Mutating a minibinder against the ribonuclease P protein component

The target was the ribonuclease P protein component from Polynucleobacter, possibly a single domain of it.

Target sequence: MRAVPRVVNASLFKQQQEKDRKASNQLARSFSLSDANLIRSILAQKPSNTKHLAIHTLAGESGIALTVPKKLAKRAIDRNRIKRLMRESYRQNLLNLEGQLVVLRLRKKIGESSSGKLRERERRQIKEQLFNQVSLGK

Starting binder sequence: DNDDLYDRIFNETFEKFQRRIEEVERTVKDEKERRRGKREVLDEFLTFLERFVRFLDEDGDDEDLLKLYKSFQ

Predicted structure:
Amino acid sequence: MRAVPRVVNASLFKQQQEKDRKASNQLARSFSLSDANLIRSILAQKPSNTKHLAIHTLAGESGIALTVPKKLAKRAIDRNRIKRLMRESYRQNLLNLEGQLVVLRLRKKIGESSSGKLRERERRQIKEQLFNQVSLGK
Amino acid sequence: DNDDLYDRIFNETFEKFQRRIEEVERTVKDEKERRRGKREVLDEFLTFLERFVRFLDEDGDDEDLLKLYKSFQ
């Protein structure tokens, strides 16, 4: 059996069971190898911050660690939505990130507006930030 | 400006773990032992992440943050 990427949710570290590892195996298989080498070189450079995110890579095992503190996202629905975006971004770039733990960290407060429209705009901004930093290395 | 302090401490601590991975990669020649060494650094980093999130979720102050930082220096 091939080792699967570790998915680490910081809010659930001590509750994590080892039997969740099977489901992510499918995401590891498709990618162009020449593009992977270029993207890996870009992502091995120093991490860059965006307005809402810090993205770090640490060589070792393939995996993802999601850090969405309650202090920065008070509502569970906001935390879960951001984590979903983070996981989706990672999955779309899985082969580019092979051999690296990717830490996706929320760094600024979100979800402070009561307006659904403003919160959705904030979510789209974060999605764009993830795309620029995970898929293209910028 | 508390967000900047915890962000700087996270980044500084991460850079230390990055340098430790690079040291293992540079100095350990046996592939099996190199993988083990990197995994050990990764496990320590995951312990830091767990404590960092707990610090934030428990509303820790700057003294608690500096103690956390020093624990991984």

All structures and binding outcomes here are predictions, and none was measured.

The first candidate carried F52->W, in the binder's second helix, and was predicted to bind more tightly than the starting sequence. F52 had no stable contact, and the larger tryptophan only grazed the target's R105. The binder shifted, packing F17 against target L58 and L49 against target T67, while Y6 and N11 lost hydrogen bonds. The benefit may therefore have come from repositioning more than from the new ring's own contact. This candidate became the parent sequence.

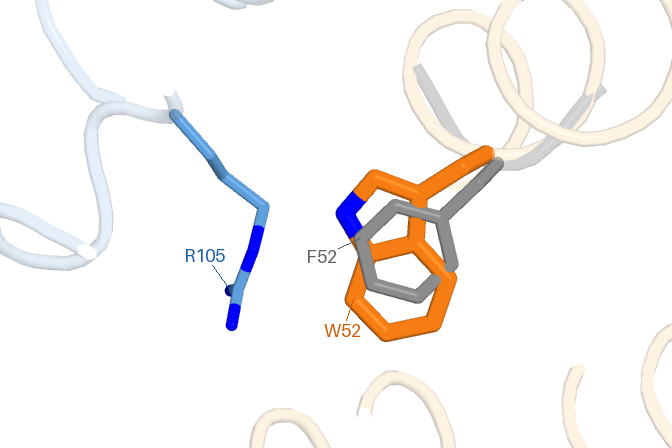
F52->W near target R105, with the old binder overlaid on the new pose, the old side chain gray, the new one orange and target residues blue. Here and below, any dashes link polar atoms that lie close in one sampled model; the discussion ignores those that don't recur across predictions.

With the parent sequence as the baseline, L46->R in the second helix sharply lowered predicted affinity. Leucine had lightly touched a mostly nonpolar target patch including V8, A65 and L101. Arginine packed against V8 and formed a salt bridge with target E61, but the binder moved, and its L42, L49 and V53 lost packing contacts. The new charge pair apparently did not repay that loss.

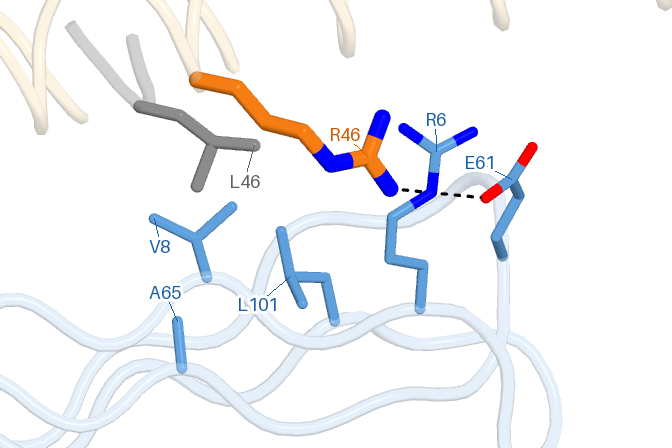
L46->R among target R6, V8, E61, A65 and L101.

R39->N, also in the second helix, made the binder a weaker partner in the prediction. R39 had formed a salt bridge with target E61, despite lying near the like-charged target R6. The short, neutral asparagine hardly reached E61. In the shifted pose the binder's R35 took over the bridge, seemingly too little compensation when F17 and L42 also lost packing.

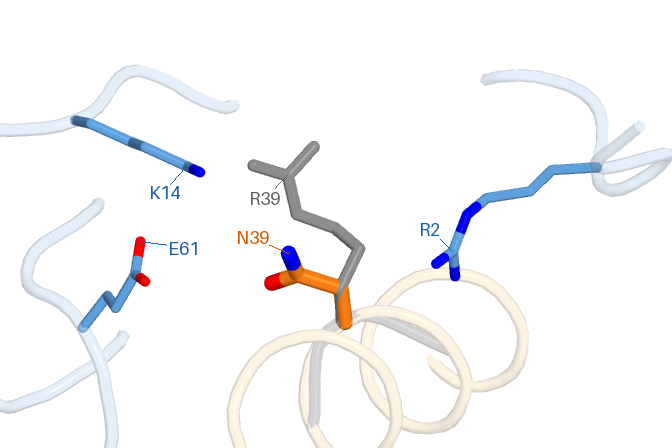
R39->N with target R2, K14 and E61, the old binder overlaid on the new pose.

For D4->E/E50->M, the predicted binding outlook was negative. In the first helix, D4 had no stable contact, and glutamate merely brushed target L43, P47 and R107. In the second, methionine kept E50's packing against target F13 and added V8. However, the binder moved, separating L49 from target T67 and V53 from target P69. Neither mutation could be blamed individually.

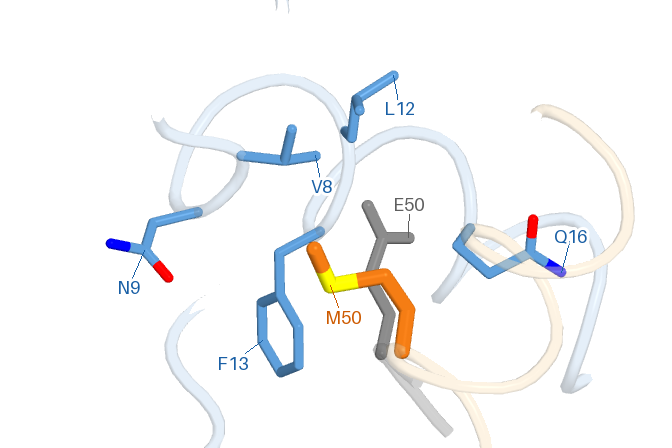
E50->M beside target V8, N9, L12, F13 and Q16.

The R8->F candidate, mutated in the first helix, was judged by the prediction to bind far worse than the parent sequence. Neither side chain held a contact with the target. The pose changed, with binder D3 gaining packing against target K108 and F17 leaving target L58, but these contacts did not explain so large a drop.

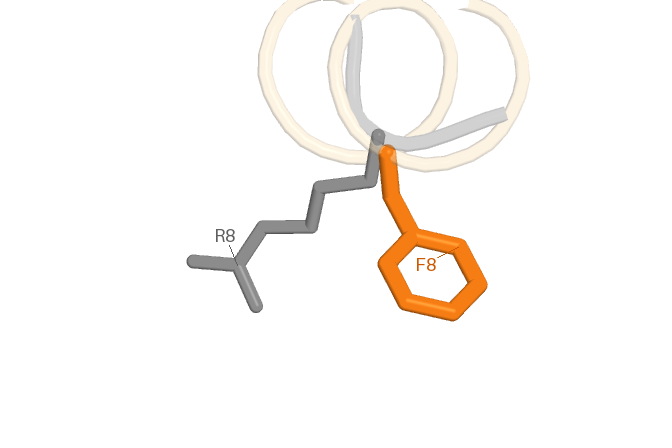
R8->F, with the old binder overlaid on the new pose and no target residue near enough to draw.

In the next candidate, K16->S/Q18->L greatly reduced predicted binding. Both positions lay in the first helix, where K16 had no lasting contact and Q18 packed against target L58. The candidate could not be placed reliably on the target, so its contacts were unknown. Serine favors helices less than lysine does, but the cause could not be assigned to either mutation.

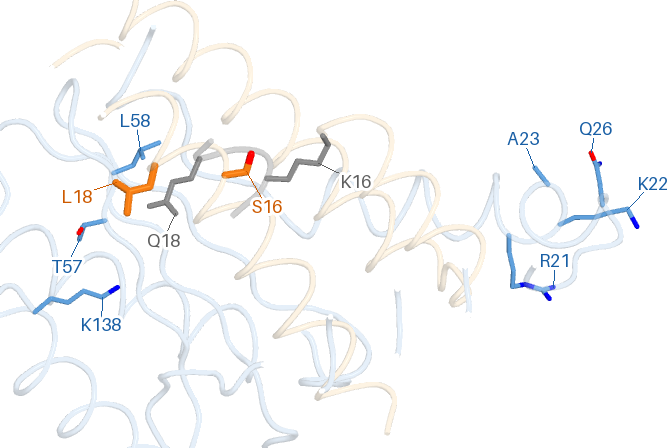
K16->S/Q18->L with nearby target residues, including Q26, T57 and L58.

R39->Y was predicted to leave the binder much looser than the parent sequence. Tyrosine packed against target E61 but could not replace arginine's salt bridge, and the binder's F17 again slipped off target L58. With both a small and a large neutral replacement faring poorly, the positive charge at position 39 probably mattered.

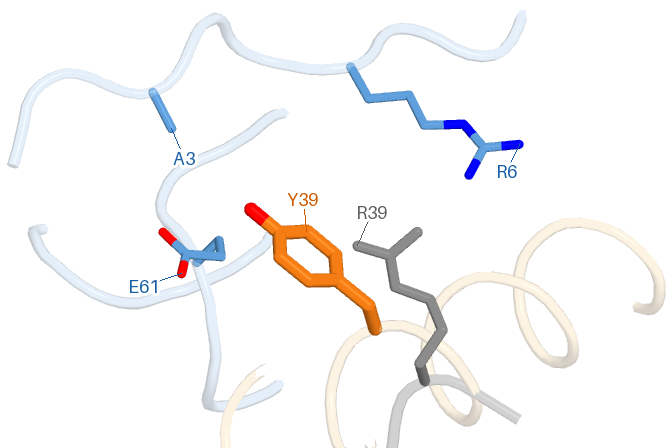
R39->Y beside target A3, R6 and E61.

Relative to the parent sequence, D3->E/L42->V raised predicted affinity. In the first helix, D3's salt bridge with target K108 gave way to glutamate packing against K108 and hydrogen bonding to the backbone of target K109. In the second, the smaller valine retained leucine's contacts with target G60 and E61 but gave up L58 and L101. The binder shifted, bringing K38 against target G60, though F17 lost its packing and D43 approached the like-charged target E61. Longer reach at position 3 or a closer fit at 42 may have helped. Both mutations entered the parent sequence.

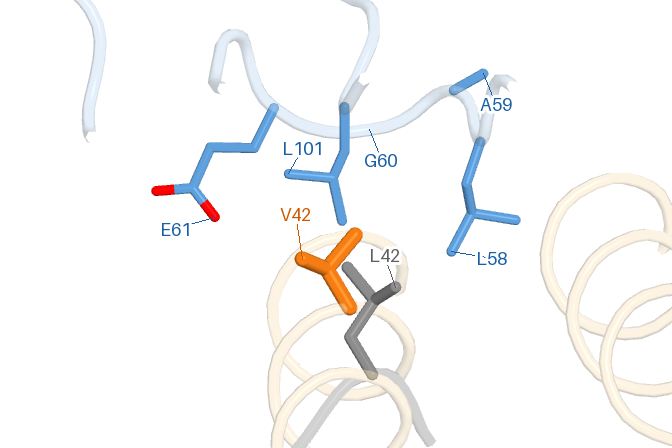
L42->V against target L58, A59, G60, E61 and L101.

L46->R/V53->Q, both in the second helix, made little difference to how well the binder was predicted to bind. Position 46 moved from target V8 to L101, and position 53 from target A10 and S11 to R6. In the altered pose, binder E3, Y6 and F17 gained contacts while D57 lost its hold on target P69 and K70, changes that perhaps cancelled. Arginine at 46 was thus tolerated in this setting, where it did not pair with target E61. The parent sequence stayed unchanged.

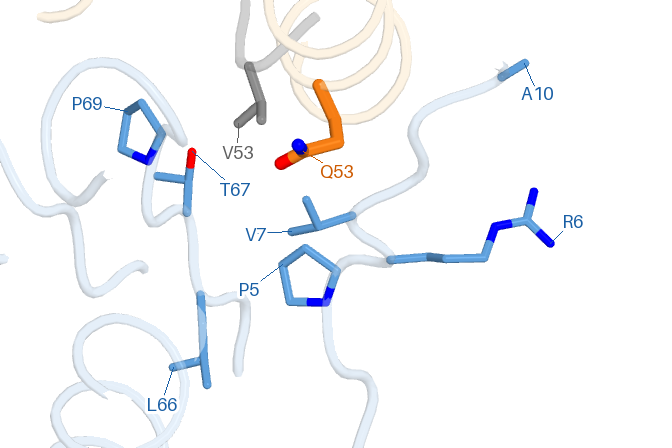
V53->Q among target residues including R6, A10, T67 and P69.

The computed outlook for L66->G, in the third helix, was unfavorable. Leucine had packed against target D35, whereas glycine made no stable contact and the pose shifted. Glycine offers no side chain for packing and tends to destabilize helices, and either effect could have contributed.

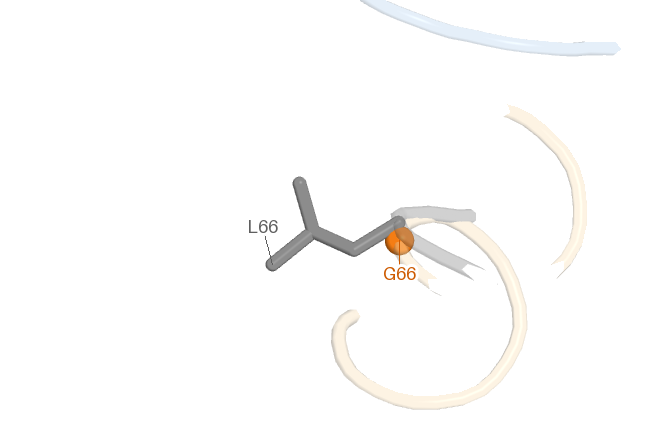
L66->G, with the old binder overlaid on the new pose and no target residue within drawing range.

When D1->S was compared with the parent sequence, its predicted binding was about equivalent. Neither residue at the binder's N-terminal tip held on to the target, which probably explained why the lost charge mattered little. The mutation was not kept.

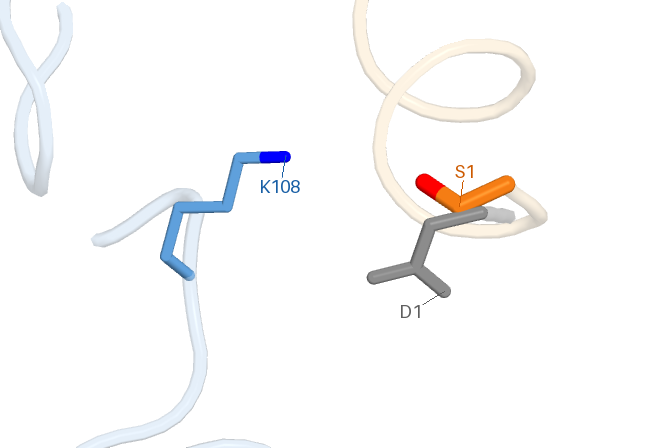
D1->S near target K108.

On its own, V53->Q kept predicted binding roughly steady. Valine's packing against target A10 and S11 was replaced by glutamine's hydrogen bond to target T67 and packing against P69. This looked like an even trade, and the parent sequence retained valine.

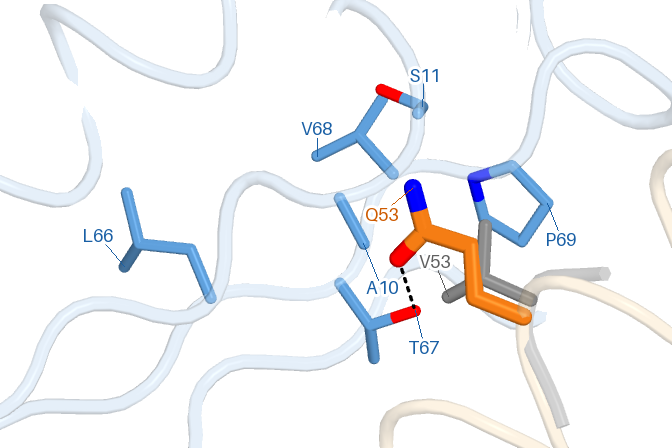
V53->Q with target A10, S11 and L66 through P69.

D4->E/V53->Q gave a binder predicted to be tighter than the parent sequence. Position 4 exchanged a salt bridge with target R107 for packing against target P47, and Q53 again left A10 and S11 to hydrogen bond with target T67. Binder Y6 gained packing against target K71 and V42 against L58, while D57 lost P69. Since V53->Q alone had been neutral, D4->E appeared to supply the gain in this background, perhaps through its longer reach, although it had not helped enough alongside E50->M. The pair joined the parent sequence.

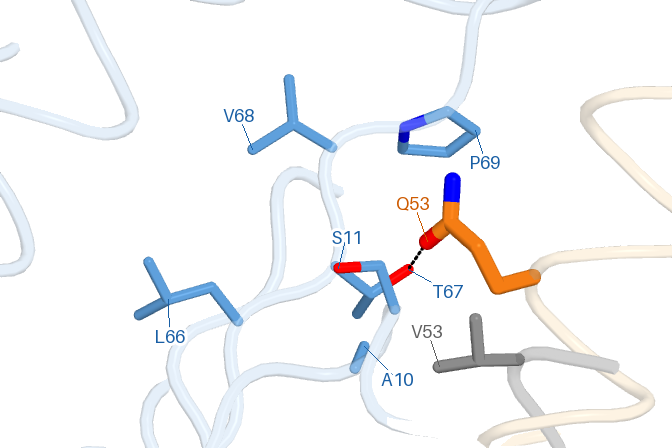
V53->Q in the double mutant, with target A10, S11, T67 and P69.

Against this new baseline, R8->A/L46->R lowered predicted affinity by a wide margin. R8 now packed against target I42 and Q45 and hydrogen bonded to the backbone of Q45 and K46, all of which alanine lost. Position 46 went from lightly touching target V8 and L101 to a salt bridge with E61. The binder shifted, and although Q53 gained a backbone hydrogen bond, E3, L5 and Y6 lost contacts. Either mutation could have been responsible, as each position had suffered when mutated alone.

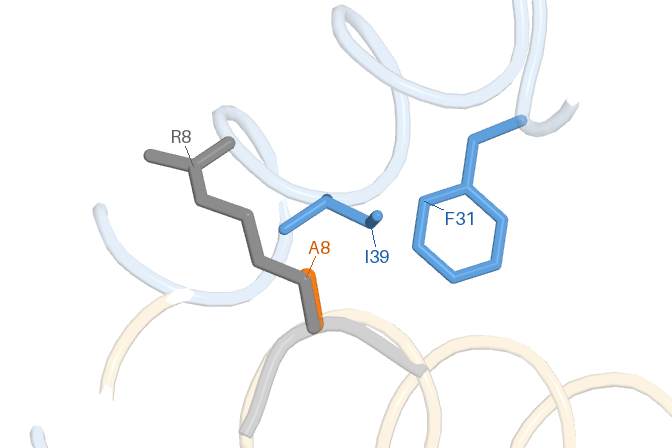
R8->A with target F31 and I39, the old binder overlaid on the new pose.

Applied to the updated parent sequence, D1->S made the binder neither better nor worse in predicted binding. Aspartate had only skimmed target K109, and serine made no stable contact. Binder Q18 gained packing against target L58 to no evident effect, and the mutation was left out.

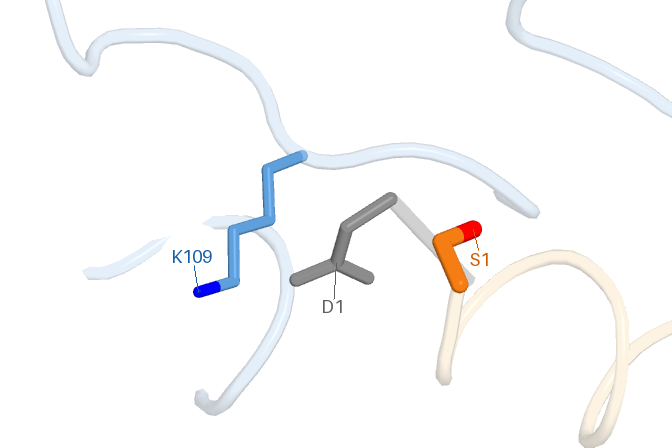
D1->S near target K109.

For V42->W, the predicted outlook was strongly negative. Valine had packed against target L58 and G60, and with tryptophan no dependable pose emerged. A site that had accepted leucine and valine plausibly lacked room for the bulky ring system.

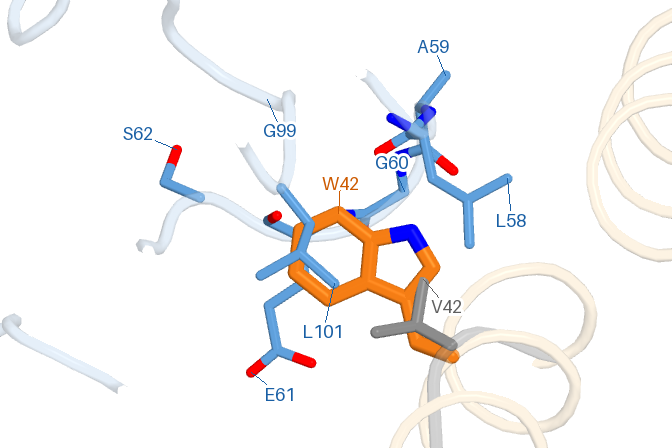
V42->W overlaid on the parent sequence's pose, near target L58, G60, E61 and L101.

The best design carried D3->E/D4->E/L42->V/F52->W/V53->Q and was predicted to bind far better than the starting sequence, with a confidently modelled interface.

Final binder sequence: DNEELYDRIFNETFEKFQRRIEEVERTVKDEKERRRGKREVVDEFLTFLERWQRFLDEDGDDEDLLKLYKSFQ

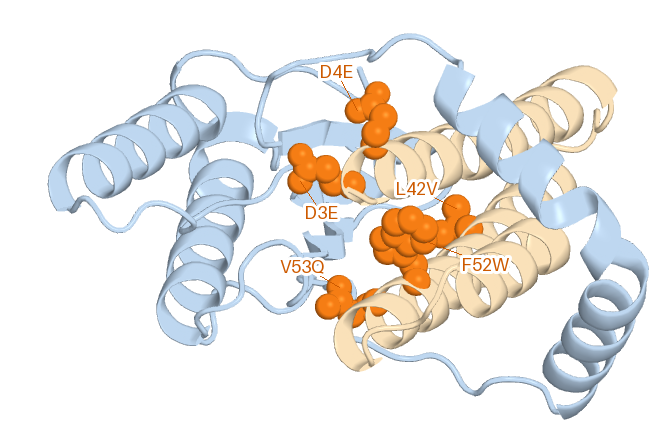
The final complex, with the target pale blue, the binder pale orange and the mutated side chains as orange spheres.

The predictions favored a nonpolar center, with binder F10, F14, F17, I21, V42, F45 and L49 covering the target strands around H56, L58, L101 and V103. Binder L5, I9, L66 and Y69 added packing on the target helix bearing L38, I39 and I42. Acidic residues complemented the target's basic ones: D7 paired with target R105 and R107, D59 with K71, and E3 lay against K108 and K109. Among the positions mutated, the predictions favored arginine at 8 and 39, a modest aliphatic side chain at 42, leucine at 66 and tryptophan at 52. Glutamates at 3 and 4 were favored in the combinations retained, position 53 accepted valine or glutamine, and position 1 accepted aspartate or serine. The changes to avoid were neutral replacements for R8 or R39, great bulk at 42, glycine at 66, the K16->S/Q18->L and D4->E/E50->M pairs, and arginine at 46, which at best broke even.